The target, a DUF1062 domain-containing protein from Lachnospiraceae: MSCLRKSEYRIEPTESYRILRNCSGCGEKRSYVNTGNFRVNANGRRIDVWLIYQCEKCKHTYNLTIMERVRPEEIPEETYKKFLANDKELAFQYGLDHMLMNRNRAEIERDKITYHICREEDCGDEIESLSGECVVVSNPYEVKVRADKLLAEIFEVSRSKVRQMEKEGEVSQLPKYVGKEMEVQCQKIN

The starting design, a minibinder of 84 residues: MVEVSLILQGGKSASITLDTDETDLAAIAEQAARAILLEHPELFDGIDDDGDNVNVIIWLRIDGKKAAYVVKVNKKTKTATVLD

Computed backbone of the complex, before any changes:
């Protein structure tokens, strides 16, 4: 039985995944960056839409397929407007879409992504039965983040302090990386 | 009465209400595309990808029903042809 005070955090990326691929301009594998720009082709009776990526060094382009040969009635009017306007939020969302990347056989890089730690509201709390605090971190985009670094940022302490807290049992044993979700039991000594 | 909308370069949109005797939706889309070009020629400035031609999507709304067509519009001759 436990009723914990939960502090919920979310890792929110501030940039989309980069795509690792061979760059014909550089002659080697390079990171390609989401430009936030779409290309739309309405030649004939079918619509094609791509999201444009560019090599970080030489700017050679790679077109990530969003829609291929779709009929005009299959595209919501507001979505088509966003494509033509280069809507940055839509481009960002596609750039974090794992299924889209898989369909394009794109190799994504997760370790160069900047992010925010967003605090959700403290929830529920009146139903506690334990004196401990539970920190829950969601990382739905699986940004590559070390768990001790993340907790150090949340608690505003050094990473070595976090490791000391783990060693002394003030924080439950941490994984190396946050993963898709991490739950940490904490004891407030001070 | 047919409500017509069209989306252009930069995400700009145009809407008109078309009073027409046409019953064929493709013909209505062609008529609508010409009407928008004539009323709002400035919306077609700078979107010419193939000389005088530009392809646009025309959305029609008739009695709650929706339809959409790709229409090839020639800015010089002011002609419109549904691509199917």
């Amino acid at each position: 039985m436990s009723c914990l005070r939960k502090s919920e955090y979310r890792i929110e990326p501030t940039e989309s995944y980069r795509i690792l691929r061979n760059c014909s301009g550089c002659g080697e594998k390079r990171s390609y960056v989401n430009t936030g720009n779409f290309r739309v082709n309405a030649n004939g009776r079918r619509i094609d839409v791509w999201l444009i990526y560019q090599c970080e060094k030489c700017k050679h382009t790679y077109n990530l397929t969003i829609m291929e040969r779709v009929r005009p009635e299959e595209i919501p009017e507001e979505t088509y407007k966003k494509f033509l306007a280069n809507d940055k939020e839509l481009a960002f969302q596609y750039g974090l879409d794992h299924m889209l990347m898989n369909r394009n056989r794109a190799e994504i890089e997760r370790d160069k992504i900047t992010y925010h730690i967003c605090r959700e509201e403290d929830c529920g709390d009146e139903i506690e039965s334990l004196s401990g605090e539970c920190v829950v971190v969601s990382n739905p985009y699986e940004v590559k983040v070390r768990a001790d670094k993340l907790l150090a940022e949340i608690f505003e302490v050094s990473r070595s302090k976090v490791r000391q807290m783990e060693k002394e049992g003030e924080v439950s044993q941490l994984p190396k990386y946050v993963g898709k979700e991490m739950e940490v039991q904490c004891q407030k000594i001070n | 009465m047919v409500e017509v909308s069209l989306i252009l370069q930069g995400g700009k949109s145009a809407s008109i209400t078309l009073d027409t005797d046409e019953t064929d939706l493709a013909a209505i889309a062609e008529q609508a595309a010409r009407a928008i070009l004539l009323e709002h020629p400035e919306l077609f400035d700078g979107i010419d990808d193939d000389g005088d031609n530009v392809n646009v999507i025309i959305w029609l709304r008739i009695d709650g029903k929706k339809a959409a067509y790709v229409v090839k519009v020639n800015k010089k001759t002011k002609t419109a042809t549904v691509l199917d």

The site on the target combined a loop running from A42 to I47 with a mostly helical stretch from P72 to A85. The binder met it mainly with strands. Binder I7, I57 and W59 gathered around target Y80, binder A68 and V70 rested on target P72, and binder L83 lay against target G44. Hydrogen bonds joined binder S5 to target E77, binder N55 to target A42 and N43, and the backbone of binder G10 to that of target L84.

All structures and changes in binding described here were computed, and none was confirmed by measurement. Each mutant was made from the best design so far, called the parent, and compared with it. Replacements were always in the binder.

With I57K, the predicted association of the binder with the target deteriorated. In the parent, I57 on strand 3 sat among target I47, P72 and Y80, whereas the mutant could not be placed reliably. A charged group is costly to remove from water, so lysine probably suited this nonpolar patch poorly. The parent was kept.

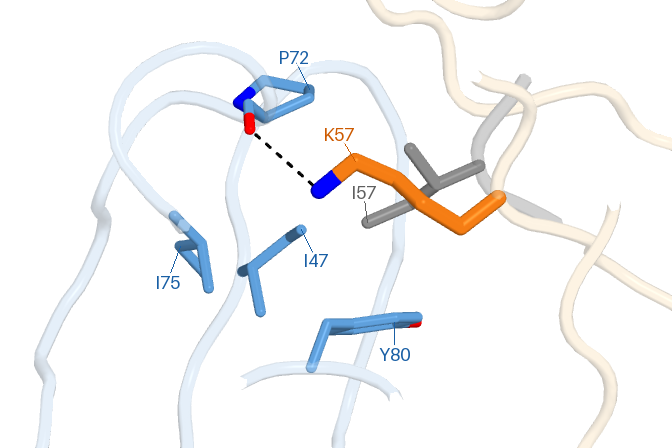
I57K near target I47, P72, I75 and Y80, with the old side chain in gray, the new one in orange and target residues in blue. These views use one predicted model apiece and draw its polar contacts as dashes; only those that persist from model to model count as bonds in the text.

With S5E+V70D, the binder was predicted to bind about as tightly as before, and the parent stayed. On strand 1, E5 exchanged the hydrogen bond to target E77 for a salt bridge with target K81, while lying near the like charge of E77. On strand 4, D70 left target P72 for N41 and A42, hydrogen bonding to the A42 backbone. The whole binder shifted, and gains and losses may have cancelled.

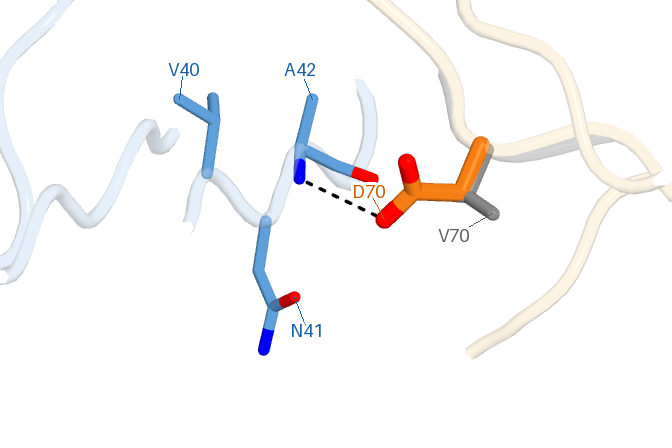
V70D near target V40, N41 and A42, with the old binder laid onto the new pose.

The G11A replacement was predicted to hurt. G11, on strand 2, had only grazed target K81, L84 and A85, and the alanine mutant had no dependable binding geometry. Even a methyl group may have been too much so close to the target helix, or the backbone may have needed glycine's freedom. Glycine was retained.

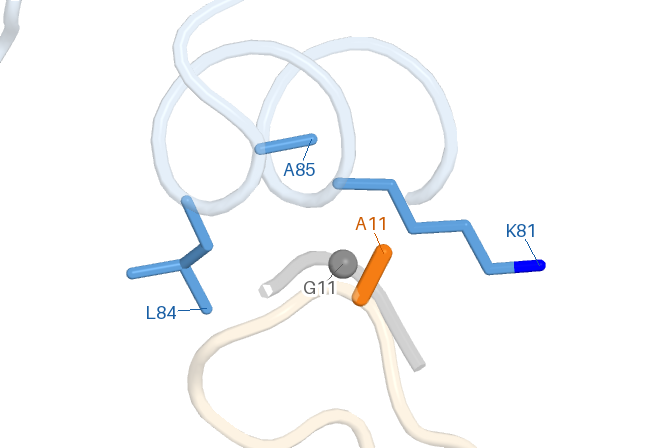
G11A beside target K81, L84 and A85.

With I7V+D84Q, the modelled association improved, and this mutant became the parent. On strand 1, V7 kept the contacts of isoleucine with target Y80 and K81 but no longer reached E77. Binder residue 84, in a loop, only brushed target R45 before and after. A smaller branched side chain evidently sufficed at position 7, but the contacts did not explain the gain, and neither replacement was tested alone.

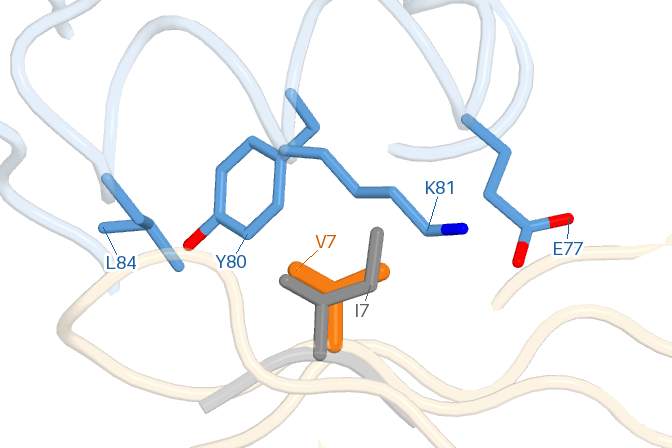
I7V with target E77, Y80, K81 and L84.

With A68E+Q84K, the binder was expected to bind less tightly, and the pair was dropped. A68 on strand 4 had fitted against target P72 and E73. Glutamate lost the proline contact and put its negative charge beside that of E73. Both new residues made backbone hydrogen bonds with target R45, but charge repulsion may have outweighed them.

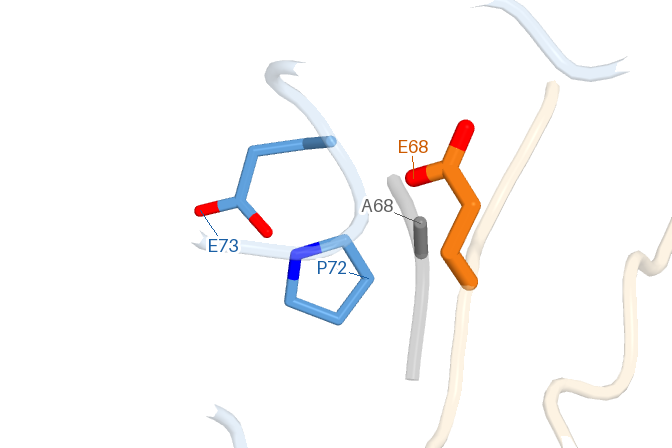
A68E next to target P72 and E73.

The L6A+L8R change also seemed to hurt in the prediction and was not kept. Both positions lay on strand 1, where L6 had no lasting target contact and L8 only skimmed target L84. No reliable complex emerged for the mutant. Since these leucines did so little at the interface, one or both may have supported the binder's own fold.

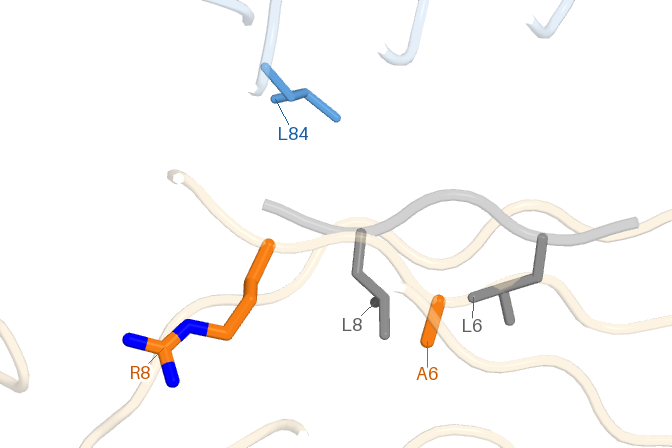
L6A and L8R, shown with target L84.

With I57V, the computed association improved, giving a new parent. Valine kept the contact with target Y80 and gave up those with I47 and P72, while binder V70 gained packing against target R45. Removing one carbon may have let the sheet settle better against the target loop. Together with I57K, this suggested that position 57 preferred a compact nonpolar residue.

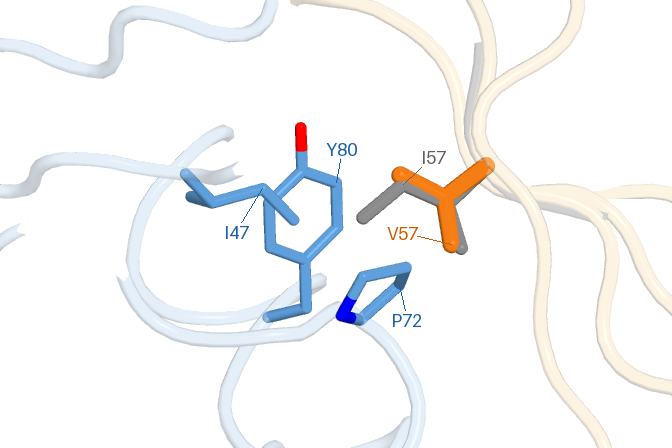
I57V among target I47, P72 and Y80.

With Q9M+A68L, the binder was predicted to bind far less tightly, so the parent stood. Loop residue Q9 had been at the margin of target L84, while A68 lay directly against target P72 and E73. The mutant found no convincing placement. Both glutamate and leucine at 68 had now accompanied a loss, which suggested limited room there, although each came with a second replacement.

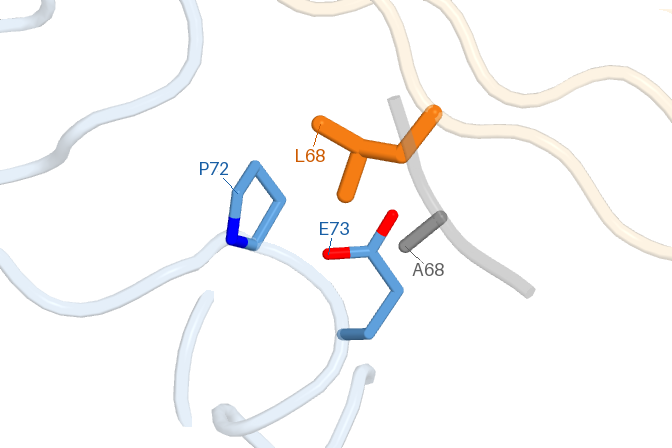
A68L facing target P72 and E73.

The S5D+W59F change was computed to weaken binding and was discarded. Serine had hydrogen bonded to target E77, whereas aspartate pressed a like charge against it. On strand 3, F59 lay against target E77 and Y80 just as tryptophan had. Repulsion at position 5 was thus the likelier cause, though a cost from the smaller ring could not be excluded.

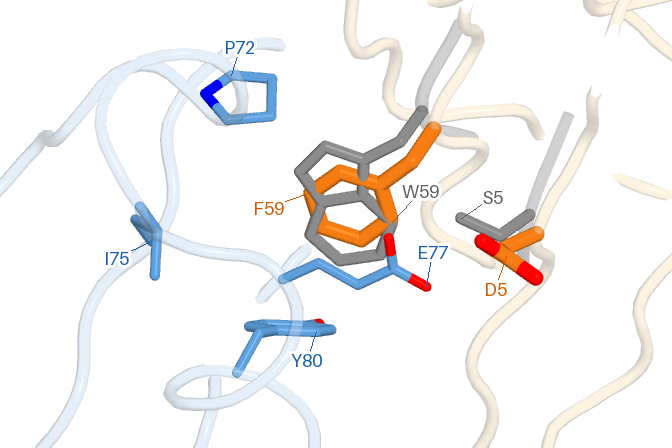
S5D and W59F with target P72, I75, E77 and Y80.

With W59I+V70I, the predicted association deteriorated sharply, and the parent was unchanged. W59 had covered target E77 and Y80, and V70 had nestled among target A42, R45, I47 and P72. The mutant gave no trustworthy structure for comparison. It had lost a broad aromatic surface at one position and gained bulk at another, and this result alone could not separate the two.

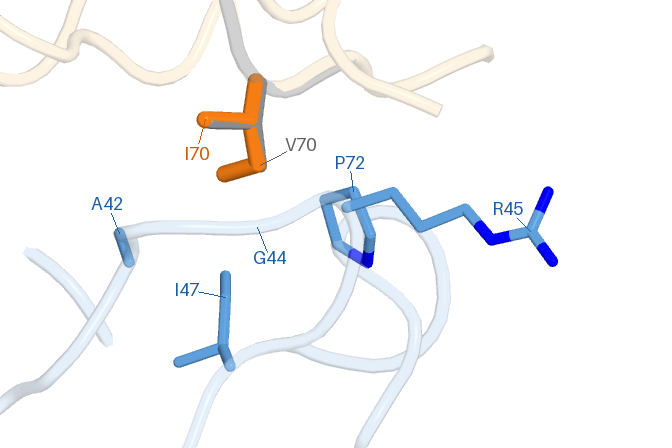
V70I near target A42, G44, R45, I47 and P72, with the mutant laid onto the parent's pose.

With G10A+L83A, the modelled binder held the target less tightly, and neither loop replacement was carried forward. A10 preserved the backbone hydrogen bond with target L84, and A83 still touched target G44, but binder V70 lost its packing on target R45 and I47. The leucine may have helped seat that end of the binder, or alanine may have strained the loop at position 10.

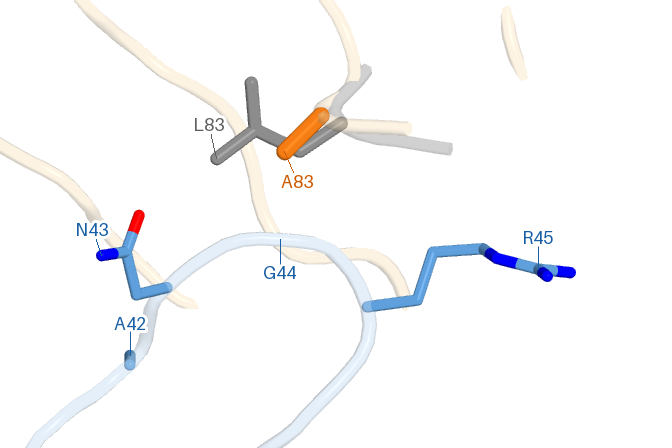
L83A beside target A42, N43, G44 and R45.

The V70I replacement on its own was predicted to help, and it entered the parent. Isoleucine kept target A42, R45 and P72 and reached R46 in place of I47, although binder V7 slipped off target Y80. The extra carbon probably filled the space along the target loop better. The large loss with W59I+V70I could now be traced to W59I, at least in that combination: a useful replacement had been hidden by its partner.

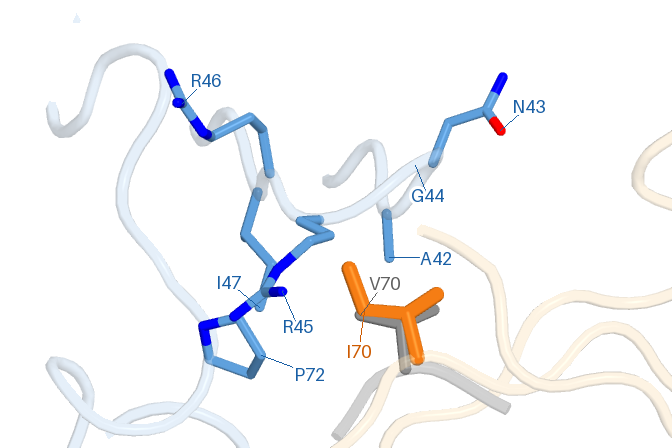
V70I with the target loop from A42 to I47 and target P72.

With I70Y+L83E, the computed association fell off steeply, and the mutant was set aside. I70 had fitted between the target loop and P72, and L83 had lain across target N43 and G44. The mutant's position on the target was uncertain. Tyrosine may have been too large for the space, though the new charge at 83 could also have contributed.

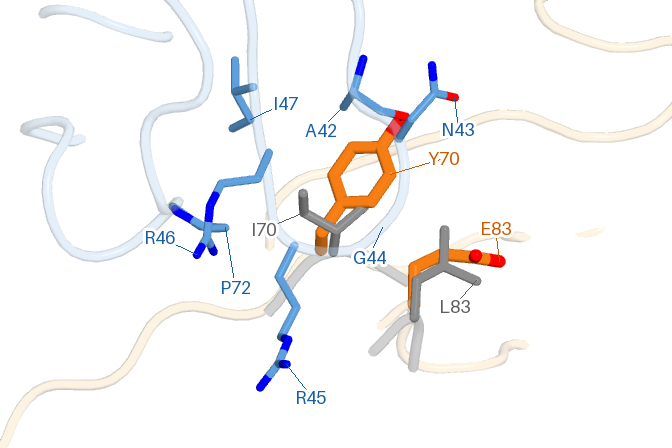
I70Y and L83E with target residues A42 to I47 and P72.

With L8I+W59Y, the binder was predicted to bind more tightly, and both replacements were adopted. Residue 8 remained at the fringe of target L84. Y59 stayed against target E77, left Y80 and formed a hydrogen bond to the backbone of target I75. Elsewhere, binder V7 regained target E77 and Y80, and binder S13 hydrogen bonded to target K81, while V7 and G10 lost their hold on target L84. An aromatic ring tipped with a hydroxyl plausibly suited this partly polar spot, but its effect was not separated from that of L8I.

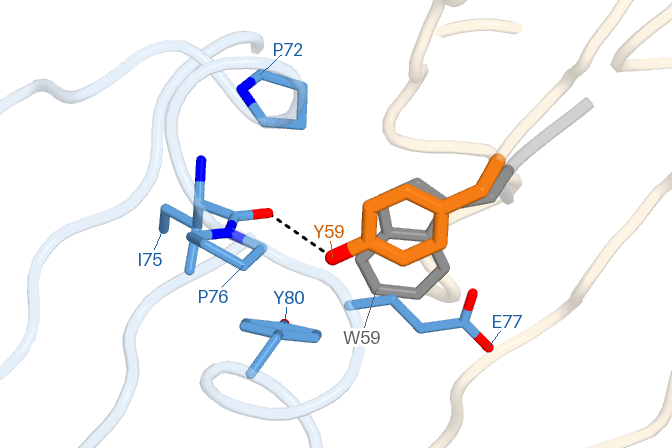
W59Y among target P72, I75, P76, E77 and Y80.

The L83R replacement seemed to do little to predicted binding, so leucine stayed. Arginine still lay on target G44 and added a hydrogen bond to the backbone of target N43, while binder N55 lost its bond to the backbone of target A42. One polar contact had apparently been traded for another.

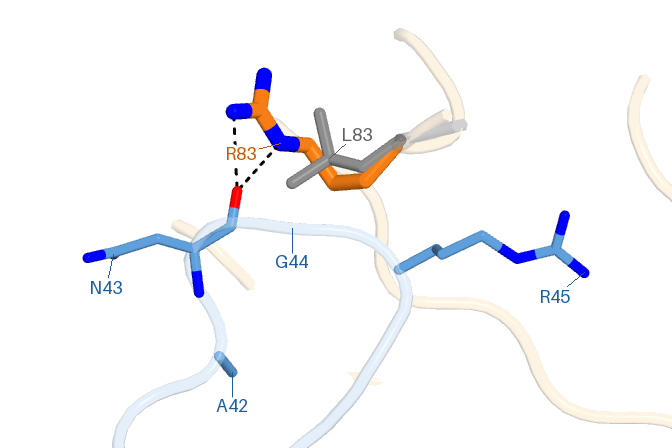
L83R alongside target A42, N43, G44 and R45.

With Y69F, the modelled association held about level, and the parent was again retained. On strand 4, tyrosine had made only glancing contact with target P72, and phenylalanine was similarly peripheral to target R45 and P72. Binder N55 lost its hydrogen bond to target N43 without evident cost. The hydroxyl at 69 seemed to matter little.

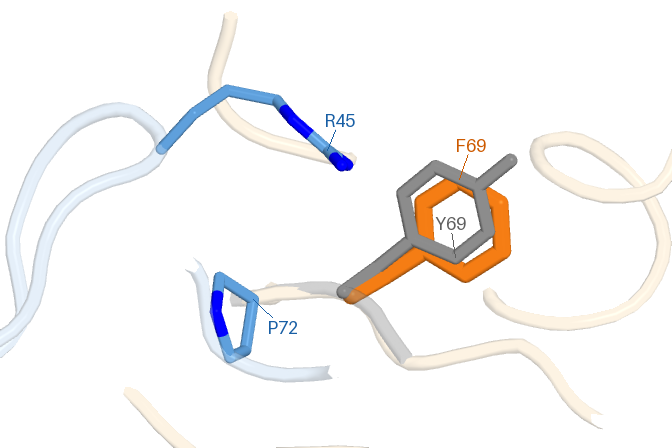
Y69F near target R45 and P72.

With I70F+Q84M, the binder was expected to bind far less tightly, and the pair was rejected. F70 touched everything that isoleucine had, plus target G44, and M84 made a backbone hydrogen bond to target R45. However, binder N55 lost its bond to target A42, and binder L83 came away from target N43 and G44. As suspected for tyrosine, a ring at 70 may have crowded the loop, gaining contact at its neighbours' expense, though neither aromatic residue was tried alone.

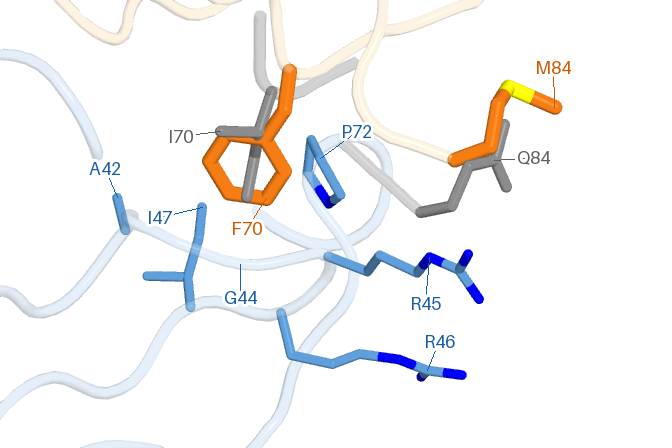
I70F and Q84M with target A42, G44, R45, R46, I47 and P72.

The best design overall was therefore the parent carrying I7V+L8I+I57V+W59Y+V70I+D84Q. It was predicted to bind far better than the starting design, and its interface was modelled with confidence.

Its sequence: MVEVSLVIQGGKSASITLDTDETDLAAIAEQAARAILLEHPELFDGIDDDGDNVNVVIYLRIDGKKAAYIVKVNKKTKTATVLQ

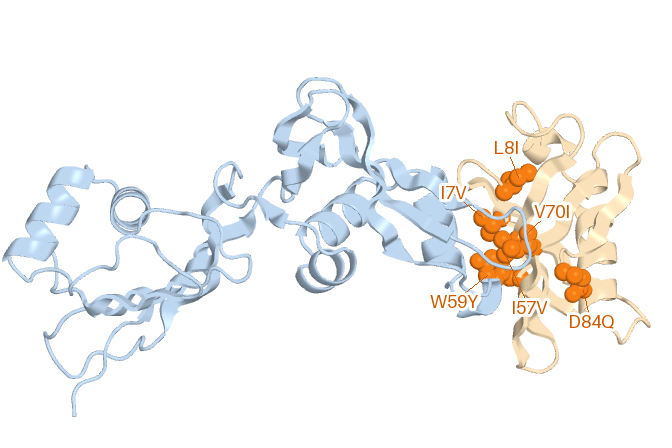
The whole final complex, with the target in pale blue, the binder in pale orange and the side chains that differ from the start as orange spheres.

The predictions favored a binder face of modest, closely fitted nonpolar side chains. Valines at binder positions 7 and 57 met target Y80, alanine at 68 lay against target P72 and E73, and isoleucine at 70 filled the space between target P72 and the A42 to I47 loop. Of the gains, only those from V57 and I70 were shown by single replacements. Position 59 appeared to need an aromatic ring, and in the best design a tyrosine there also reached the backbone of target I75. Around this core, small polar residues supplied hydrogen bonds: S5 to target E77, S13 to target K81, and N55 to target A42 and N43. Binder position 83 covered target G44 about equally well with leucine or arginine.

The predictions disfavored lysine at binder position 57, alanine in place of G11 and isoleucine at 59. On the weaker evidence of paired replacements, they also argued against larger residues at 68, aromatic rings at 70, the loss of large nonpolar side chains at 6 and 8, and alanines at 10 and 83 together. Acidic side chains beside target E73 or E77 accompanied losses, except in a mutant that also gained a salt bridge to target K81.